# Self-Study: A Three-Helix Minibinder on a Bacterial DUF4376 Domain

Target, a bacterial DUF4376 domain-containing protein: MYDNDQAAREWTKGMSSLSADEIVEYTTEMERVDSLNQATVFGILDKEGWPYHLSEKANRAIWIVIDHSDLAYRSKYLGLVKEKAEEGVLDKTDYAILNDRVRMEEGKPQIYGTQIKMAATIVDDDIAMQLCLWPVENPAALDSLRSTVGLSPIKEYLKTSSESIGQEIVWDKEKTVADFD

Starting binder, a minibinder of 94 residues: GEITIDEIAARFFKIFLKDFPQIDEEDDPKKKIKIIQKVGRDLLRLKKQAEKLMKTGSPEERKRLEVIIKLIERLYPKVQEKAQRLIEYVFRNQ

## The site and the starting contacts

DUF stands for "domain of unknown function". The structures and effects below are predictions from a computational model: likely, but not verified by experiment.

The target offers four kinds of surface. One is a helical stretch with Trp11, Met15, Ala20, Ile23, Thr27 and Met30. The second is a set of strands carrying Ile116, Met118, Ile127, Met129 and Leu131, with Asp126 among them. The third is a charged area with Arg60, Asp67, Asp94 and Arg101. The fourth is a helical patch around Tyr157, Ser164 and Ile165.

The binder answers with three helices. Helix 1 lies on the first surface and helix 2 mainly on the strands. Helix 3 runs along the whole site, ending near Tyr157 and Ser164.

Each candidate below is compared with the baseline, the best design so far. Try to answer each problem before reading its solution.

## Helix ends and the strand edge

Problem: One candidate carries methionine in place of Phe13 (helix 1), valine in place of Lys30 (start of helix 2) and tyrosine in place of Gln80 (helix 3). How does it compare with the starting design?

Solution: It is predicted to bind worse, so the baseline stays. Met13 still packs against Met15, Ile23 and Tyr26 but loses Thr27. Val30 keeps only Ile165, where Lys30 also covered Ser164 and Gly166. Gln80 hydrogen-bonds to the backbone of Ile116 and Met118; Tyr80 keeps only the first bond, though it adds contact with Met104. The lost polar contacts may matter, but the three mutations cannot be separated.

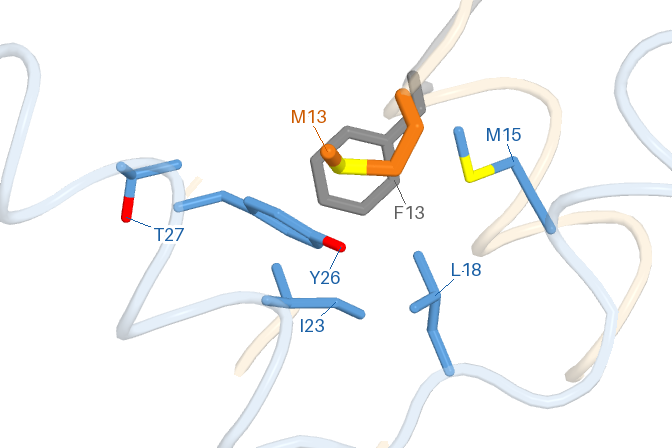
Methionine in place of Phe13, with target residues Met15, Leu18, Ile23, Tyr26 and Thr27; old side chain gray, new one orange, target blue. Throughout, dashed lines are the polar contacts of just the one model drawn; the discussion ignores those that don't recur across predictions.

Problem: Now place leucine at Phe16 (helix 1) and lysine at Arg92, near the end of helix 3. What changes?

Solution: Predicted binding is essentially unchanged, and neither mutation is kept. Phe16 packs on Met30, while Leu16 only grazes Thr27 and Met30. Lys92 keeps the salt bridge to Asp94 and, like arginine, sits near the positive Arg60. The conserved charge probably explains why position 92 tolerates the swap.

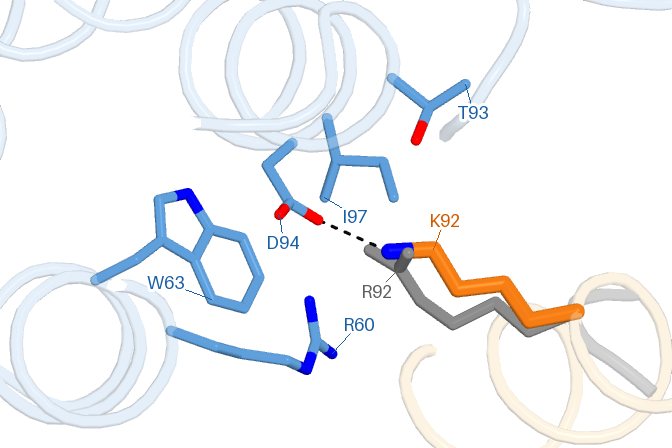
Lysine in place of Arg92, with target residues Arg60, Trp63, Thr93, Asp94 and Ile97.

Problem: Leucine replaces Ile33 in helix 2, and methionine replaces Arg64 in helix 3. Is this better or worse than the baseline?

Solution: Neither: the candidate ranks about level, and the baseline stays. Leu33 holds the contacts with Leu131 and Ile165 and also reaches Gln167, as might be expected from a side chain of similar size and greasiness. Arg64 hydrogen-bonds to the backbone of Ser16, whereas Met64 has no lasting contact. Losing that bond carries no visible cost here.

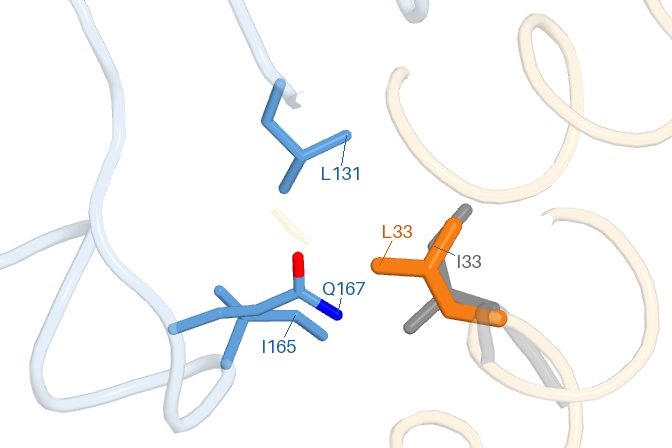
Leucine in place of Ile33, the old binder laid onto the new pose, with target residues Leu131, Ile165 and Gln167.

Problem: The same helix 2 position now takes valine in place of Ile33, combined with methionine in place of Arg92. Does the smaller side chain, or the loss of charge, show?

Solution: No clear effect is computed, and the baseline stays. Val33 keeps Ile165 but no longer packs on Leu131. Met92 gives up the salt bridge to Asp94 and only skims Arg60, Thr93, Asp94 and Ile97. Removing the charge also removes a repulsion from Arg60, which may offset the lost attraction.

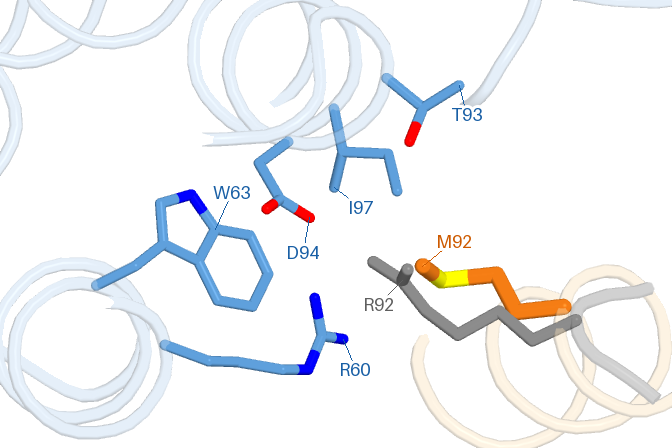
Methionine in place of Arg92, with target residues Arg60, Trp63, Thr93, Asp94 and Ile97.

## The strand face

Problem: Consider three mutations toward the end of the binder: methionine in place of Glu81 and leucine in place of Ala83, both in helix 3, and asparagine in place of Gln94 in the final loop. What is the combined effect?

Solution: The combination is computed to be favorable, and all three mutations join the baseline. Glu81 forms a salt bridge with Arg74; Met81 instead packs on Arg101. Ala83 touches Met118, and the larger Leu83 reaches Leu131 as well. Asn94 keeps the hydrogen bond to Ser164 but not the packing on Thr160. Extra greasy surface against the strands is a plausible reason, though no single mutation can be credited.

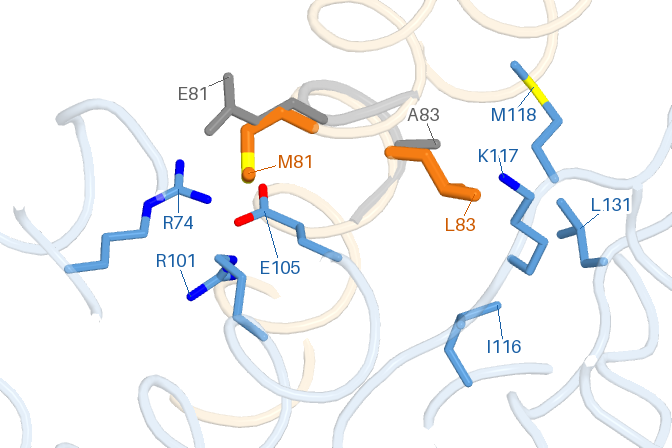
Leucine in place of Ala83 and methionine in place of Glu81, with target residues including Arg74, Arg101, Met118 and Leu131.

Problem: On that updated baseline, asparagine replaces Leu17 in helix 1 and isoleucine replaces Gln37 in the middle of helix 2. One change adds polarity, the other removes it. Where does the balance fall?

Solution: This candidate ranks better, and both mutations are carried forward. Asn17 keeps its contact with Trp11 but loses Met30. Gln37 hydrogen-bonds to Gln167 and to the backbone of Met129; Ile37 trades those bonds for packing against Met129, Leu131 and Gln167. Elsewhere, Lys48 gains a salt bridge with Asp125, while Arg64 loses its bonds to the backbone of Ser16 and Leu18. A greasy side chain plausibly suits the greasy strand residues, but the pair was tested only together.

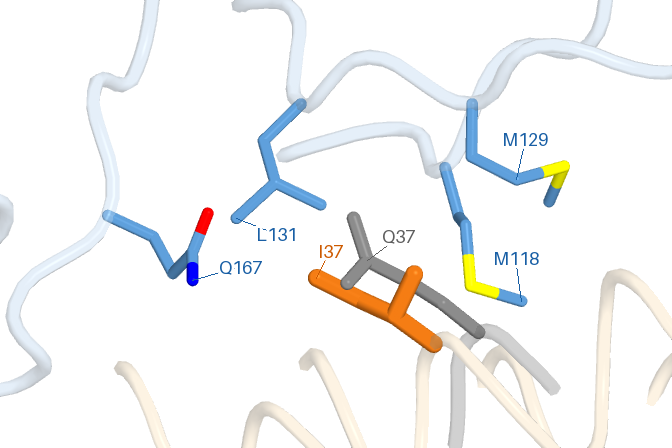
Isoleucine in place of Gln37, with target residues Met118, Met129, Leu131 and Gln167.

## Along the Ala20 to Glu31 helical surface

Problem: Arginine replaces Glu25 near the end of helix 1, glycine replaces Val67 in helix 3, and alanine replaces Phe91 close to the end of helix 3. How much does this cost?

Solution: Almost nothing, by this prediction: binding is about the same, and the baseline stays. Position 25 has no lasting target contact before or after. Val67 packs on Ala20 and Ile23, while Gly67 merely brushes Ile23. Phe91 covers Thr93, Leu151 and Tyr157; Ala91 keeps only Tyr157. The contacts alone would suggest a loss, so they do not explain this result.

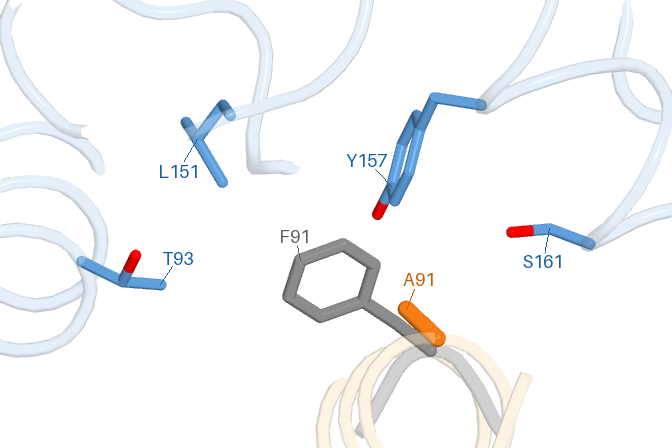
Alanine in place of Phe91, with target residues Thr93, Leu151, Tyr157 and Ser161.

Problem: Two positions without lasting target contacts change next: alanine in place of Lys14 (helix 1) and asparagine in place of Leu75 (helix 3). Can new contacts here help?

Solution: No gain is predicted; the candidate ranks about equal and is not adopted. Ala14 now packs on Met15, and Asn75 hydrogen-bonds to Glu31. Yet Phe16 loses Met30, Val67 loses Ile23, and Tyr76 loses its hydrogen bond to the backbone of Met118. The gains and losses may roughly cancel.

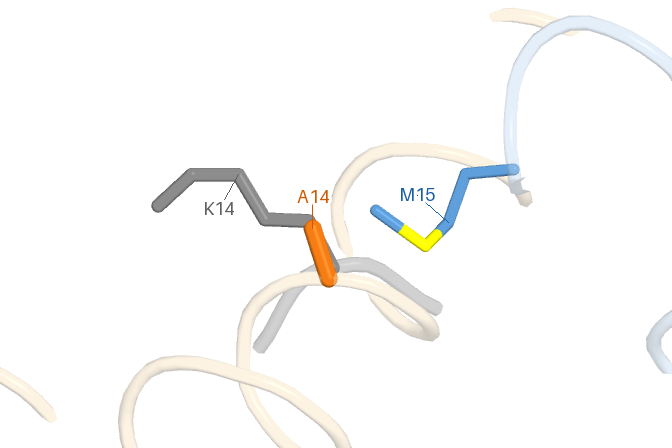
Alanine in place of Lys14, the old binder laid onto the new pose, with target residue Met15.

Problem: Leucine replaces both Phe13 and Lys18 in helix 1. Does this greasier pair improve on the baseline?

Solution: Predicted binding stays level, so Phe13 and Lys18 remain. Leu13 keeps Trp11 and Met15 and adds Tyr26. Lys18 only grazes Asn4, and Leu18 only grazes Trp11. Leucine is still a sizeable greasy residue, which probably lets it stand in for phenylalanine at position 13.

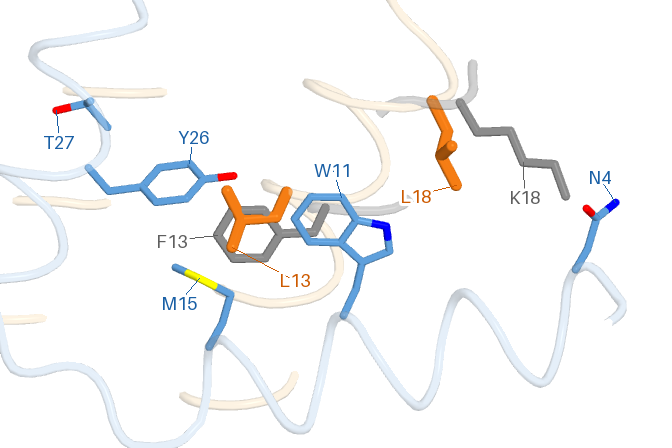
Leucine in place of Phe13 and Lys18, with target residues Asn4, Trp11, Met15, Tyr26 and Thr27.

Problem: Alanine replaces Gln22 in helix 1, and glycine replaces Lys70 in helix 3. What happens when side chains at the margin are trimmed?

Solution: The model sees no meaningful difference, and the baseline is kept. Gln22 has no lasting target contact, nor does Ala22. Lys70 only brushes Val24, and Gly70 touches nothing steadily. With so little contact to lose, a flat result is unsurprising.

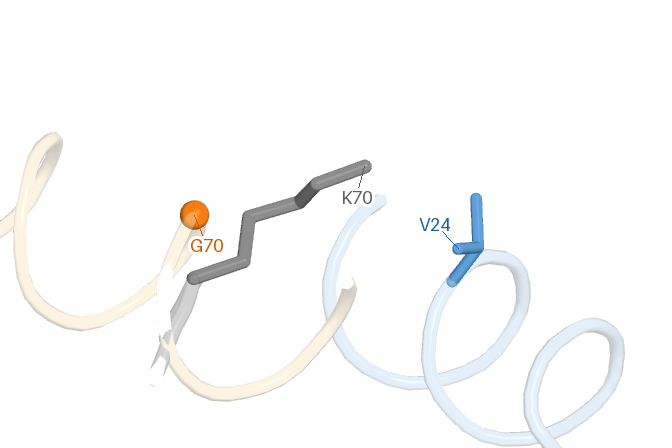
Glycine in place of Lys70, with target residue Val24.

## The Asp126 corner and the middle of helix 3

Problem: Methionine replaces Arg45 in helix 2, and asparagine replaces Arg74 in helix 3. Arg45 faces an acidic target residue, so is its charge essential?

Solution: Apparently not: predicted binding is unchanged, and neither mutation is kept. Arg45 forms a salt bridge with Asp126 and packs on Ile127. Met45 packs on both, while the neighboring Arg41 takes up a salt bridge with Asp126, which may compensate. Arg74 only skims Thr28 and Glu31, and Asn74 has no steady contact.

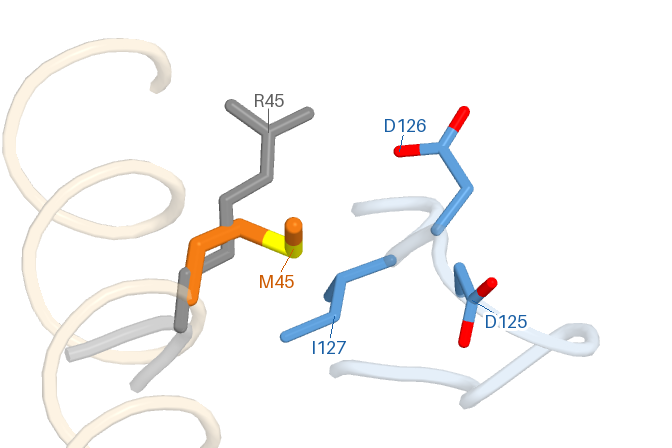
Methionine in place of Arg45, with target residues Asp125, Asp126 and Ile127.

Problem: Tyrosine now replaces Arg74, and methionine replaces Gln80, both in helix 3. Can added greasy surface make up for lost polarity?

Solution: The pair is predicted to destabilize the complex strongly, and the baseline stays. Tyr74 does gain packing on Thr27 and Glu31. But Gln80 hydrogen-bonds to the backbone of Ile116 and Met118, and Met80 keeps only packing on Met118. Tyr76 also loses its contacts with Met118, and Met81 leaves Arg101. Methionine cannot replace glutamine's hydrogen bonds, a likely contributor, though the harm from Tyr74 is not ruled out.

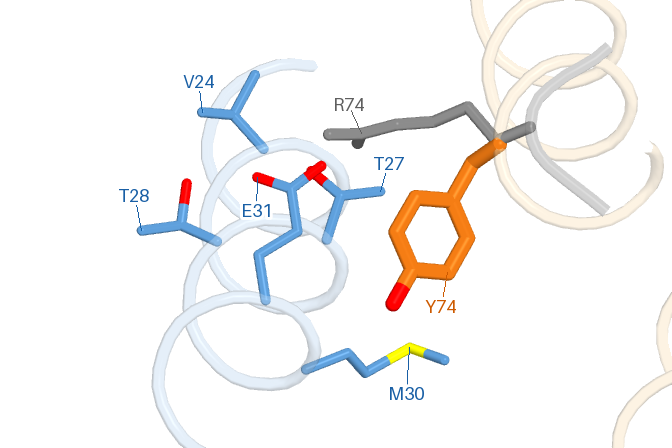
Tyrosine in place of Arg74, with target residues Val24, Thr27, Thr28, Met30 and Glu31.

Problem: Proline replaces Arg45 within helix 2, valine replaces Tyr76 in helix 3, and tyrosine replaces Asn94 in the final loop. What should we expect?

Solution: Predicted binding is sharply reduced, and the baseline is retained. Pro45 and Val76 have no steady target contact, so the salt bridge to Asp126 and Tyr76's contacts with Met118 both go. Tyr94 packs on Ser164 but loses the hydrogen bond to it. Arg41 and Leu44 also pull away from Ile127. Proline fits poorly inside a helix, which may add to the damage, but the three mutations remain entangled.

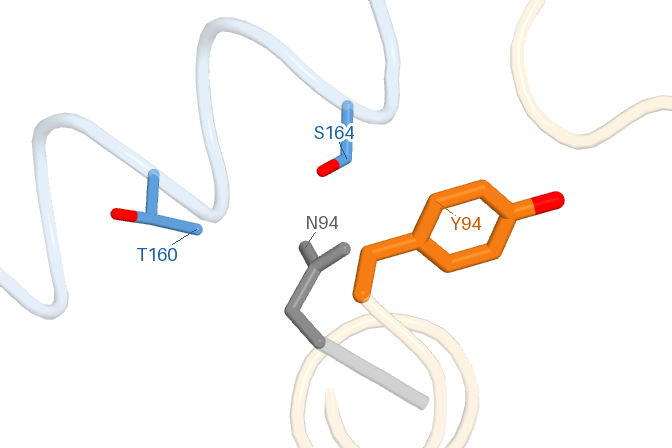
Tyrosine in place of Asn94, with target residues Thr160 and Ser164.

## The Ile165 side and the end of helix 3

Problem: Leucine replaces Pro29 at the start of helix 2, and methionine replaces Leu83 in helix 3. Both new side chains are greasy. Does either surface reward them?

Solution: Together they are computed to be unfavorable, and the baseline stays. Locally the contacts look fuller: Leu29 packs on Ser164 and Ile165, and Met83 adds Ile116 to Met118 and Leu131. Elsewhere, Ile33 loses Leu131 and Leu86 loses Ile165. These shifts may contribute, but the contacts give no firm explanation.

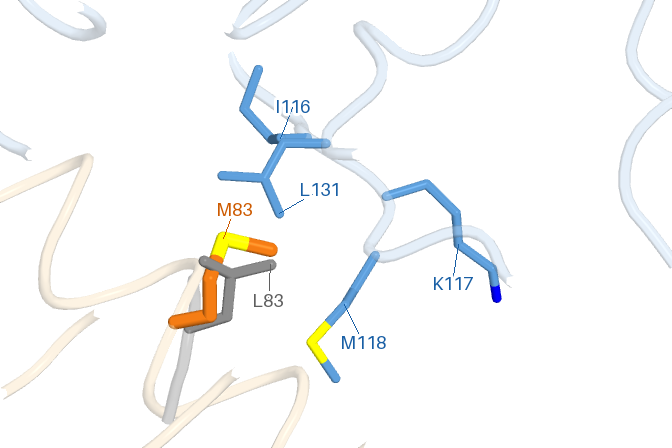
Methionine in place of Leu83, with target residues Ile116, Lys117, Met118 and Leu131.

Problem: Glycine in place of Val67 and alanine in place of Phe91 return, this time with aspartate in place of Glu88, all in helix 3. Does the shorter acid matter?

Solution: The candidate ranks about the same, and the baseline is not replaced. Asp88 keeps the salt bridge to Arg101 but loses packing on Ile97, consistent with the same charge on a shorter side chain. Gly67 has no lasting contact, and Ala91 again keeps only Tyr157. As before, the missing packing has no visible predicted cost.

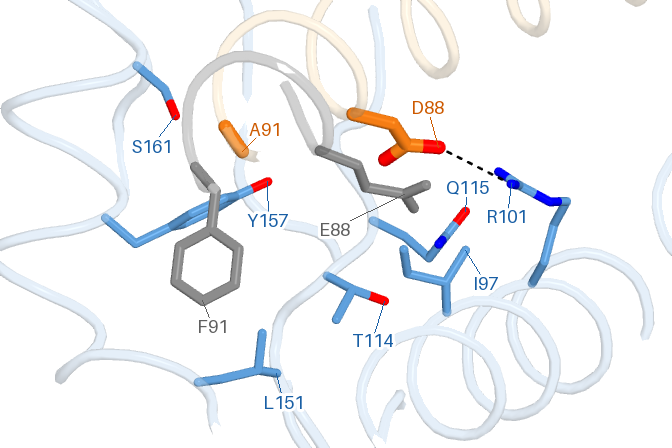
Aspartate in place of Glu88 and alanine in place of Phe91, with target residues including Ile97, Arg101, Leu151 and Tyr157.

## The best design

The overall best is the baseline holding Asn17, Ile37, Met81, Leu83 and Asn94. It is predicted to bind far better than the starting design.

Final binder: GEITIDEIAARFFKIFNKDFPQIDEEDDPKKKIKIIIKVGRDLLRLKKQAEKLMKTGSPEERKRLEVIIKLIERLYPKVQMKLQRLIEYVFRNN

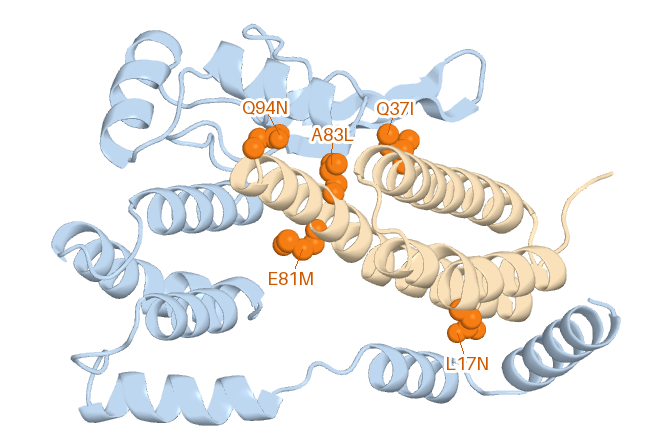
The whole final complex, target pale blue and binder pale orange, with side chains that differ from the start as orange spheres.

## What this target wants from a binder

The predictions favor a greasy helix face against Met118, Met129 and Leu131. Ile37 and Leu83 supply it in the best design, though each arrived with other mutations. Position 33 accepts isoleucine, leucine or valine.

Beside that face, keep polar groups that reach the strand backbone. Both candidates that replace Gln80 rank worse, so glutamine is the safer choice, although other mutations were present each time. Tyr76 also deserves caution: its one replacement came in a strongly unfavorable combination.

On the helical surface, position 13 favors a sizeable greasy residue. Leucine matches phenylalanine in the model, while methionine appeared only in a worse-ranked trio. Positions 67 and 91 tolerate trimming, despite the contacts they lose.

Charge is more negotiable. Position 92 accepts lysine or methionine, and position 45 accepts methionine. An acid at position 88 can pair with Arg101, whether glutamate or aspartate. Avoid proline at position 45, within helix 2, and do not assume that more local contact means better predicted binding: Tyr74 and Leu29 both gain contacts in candidates that rank worse.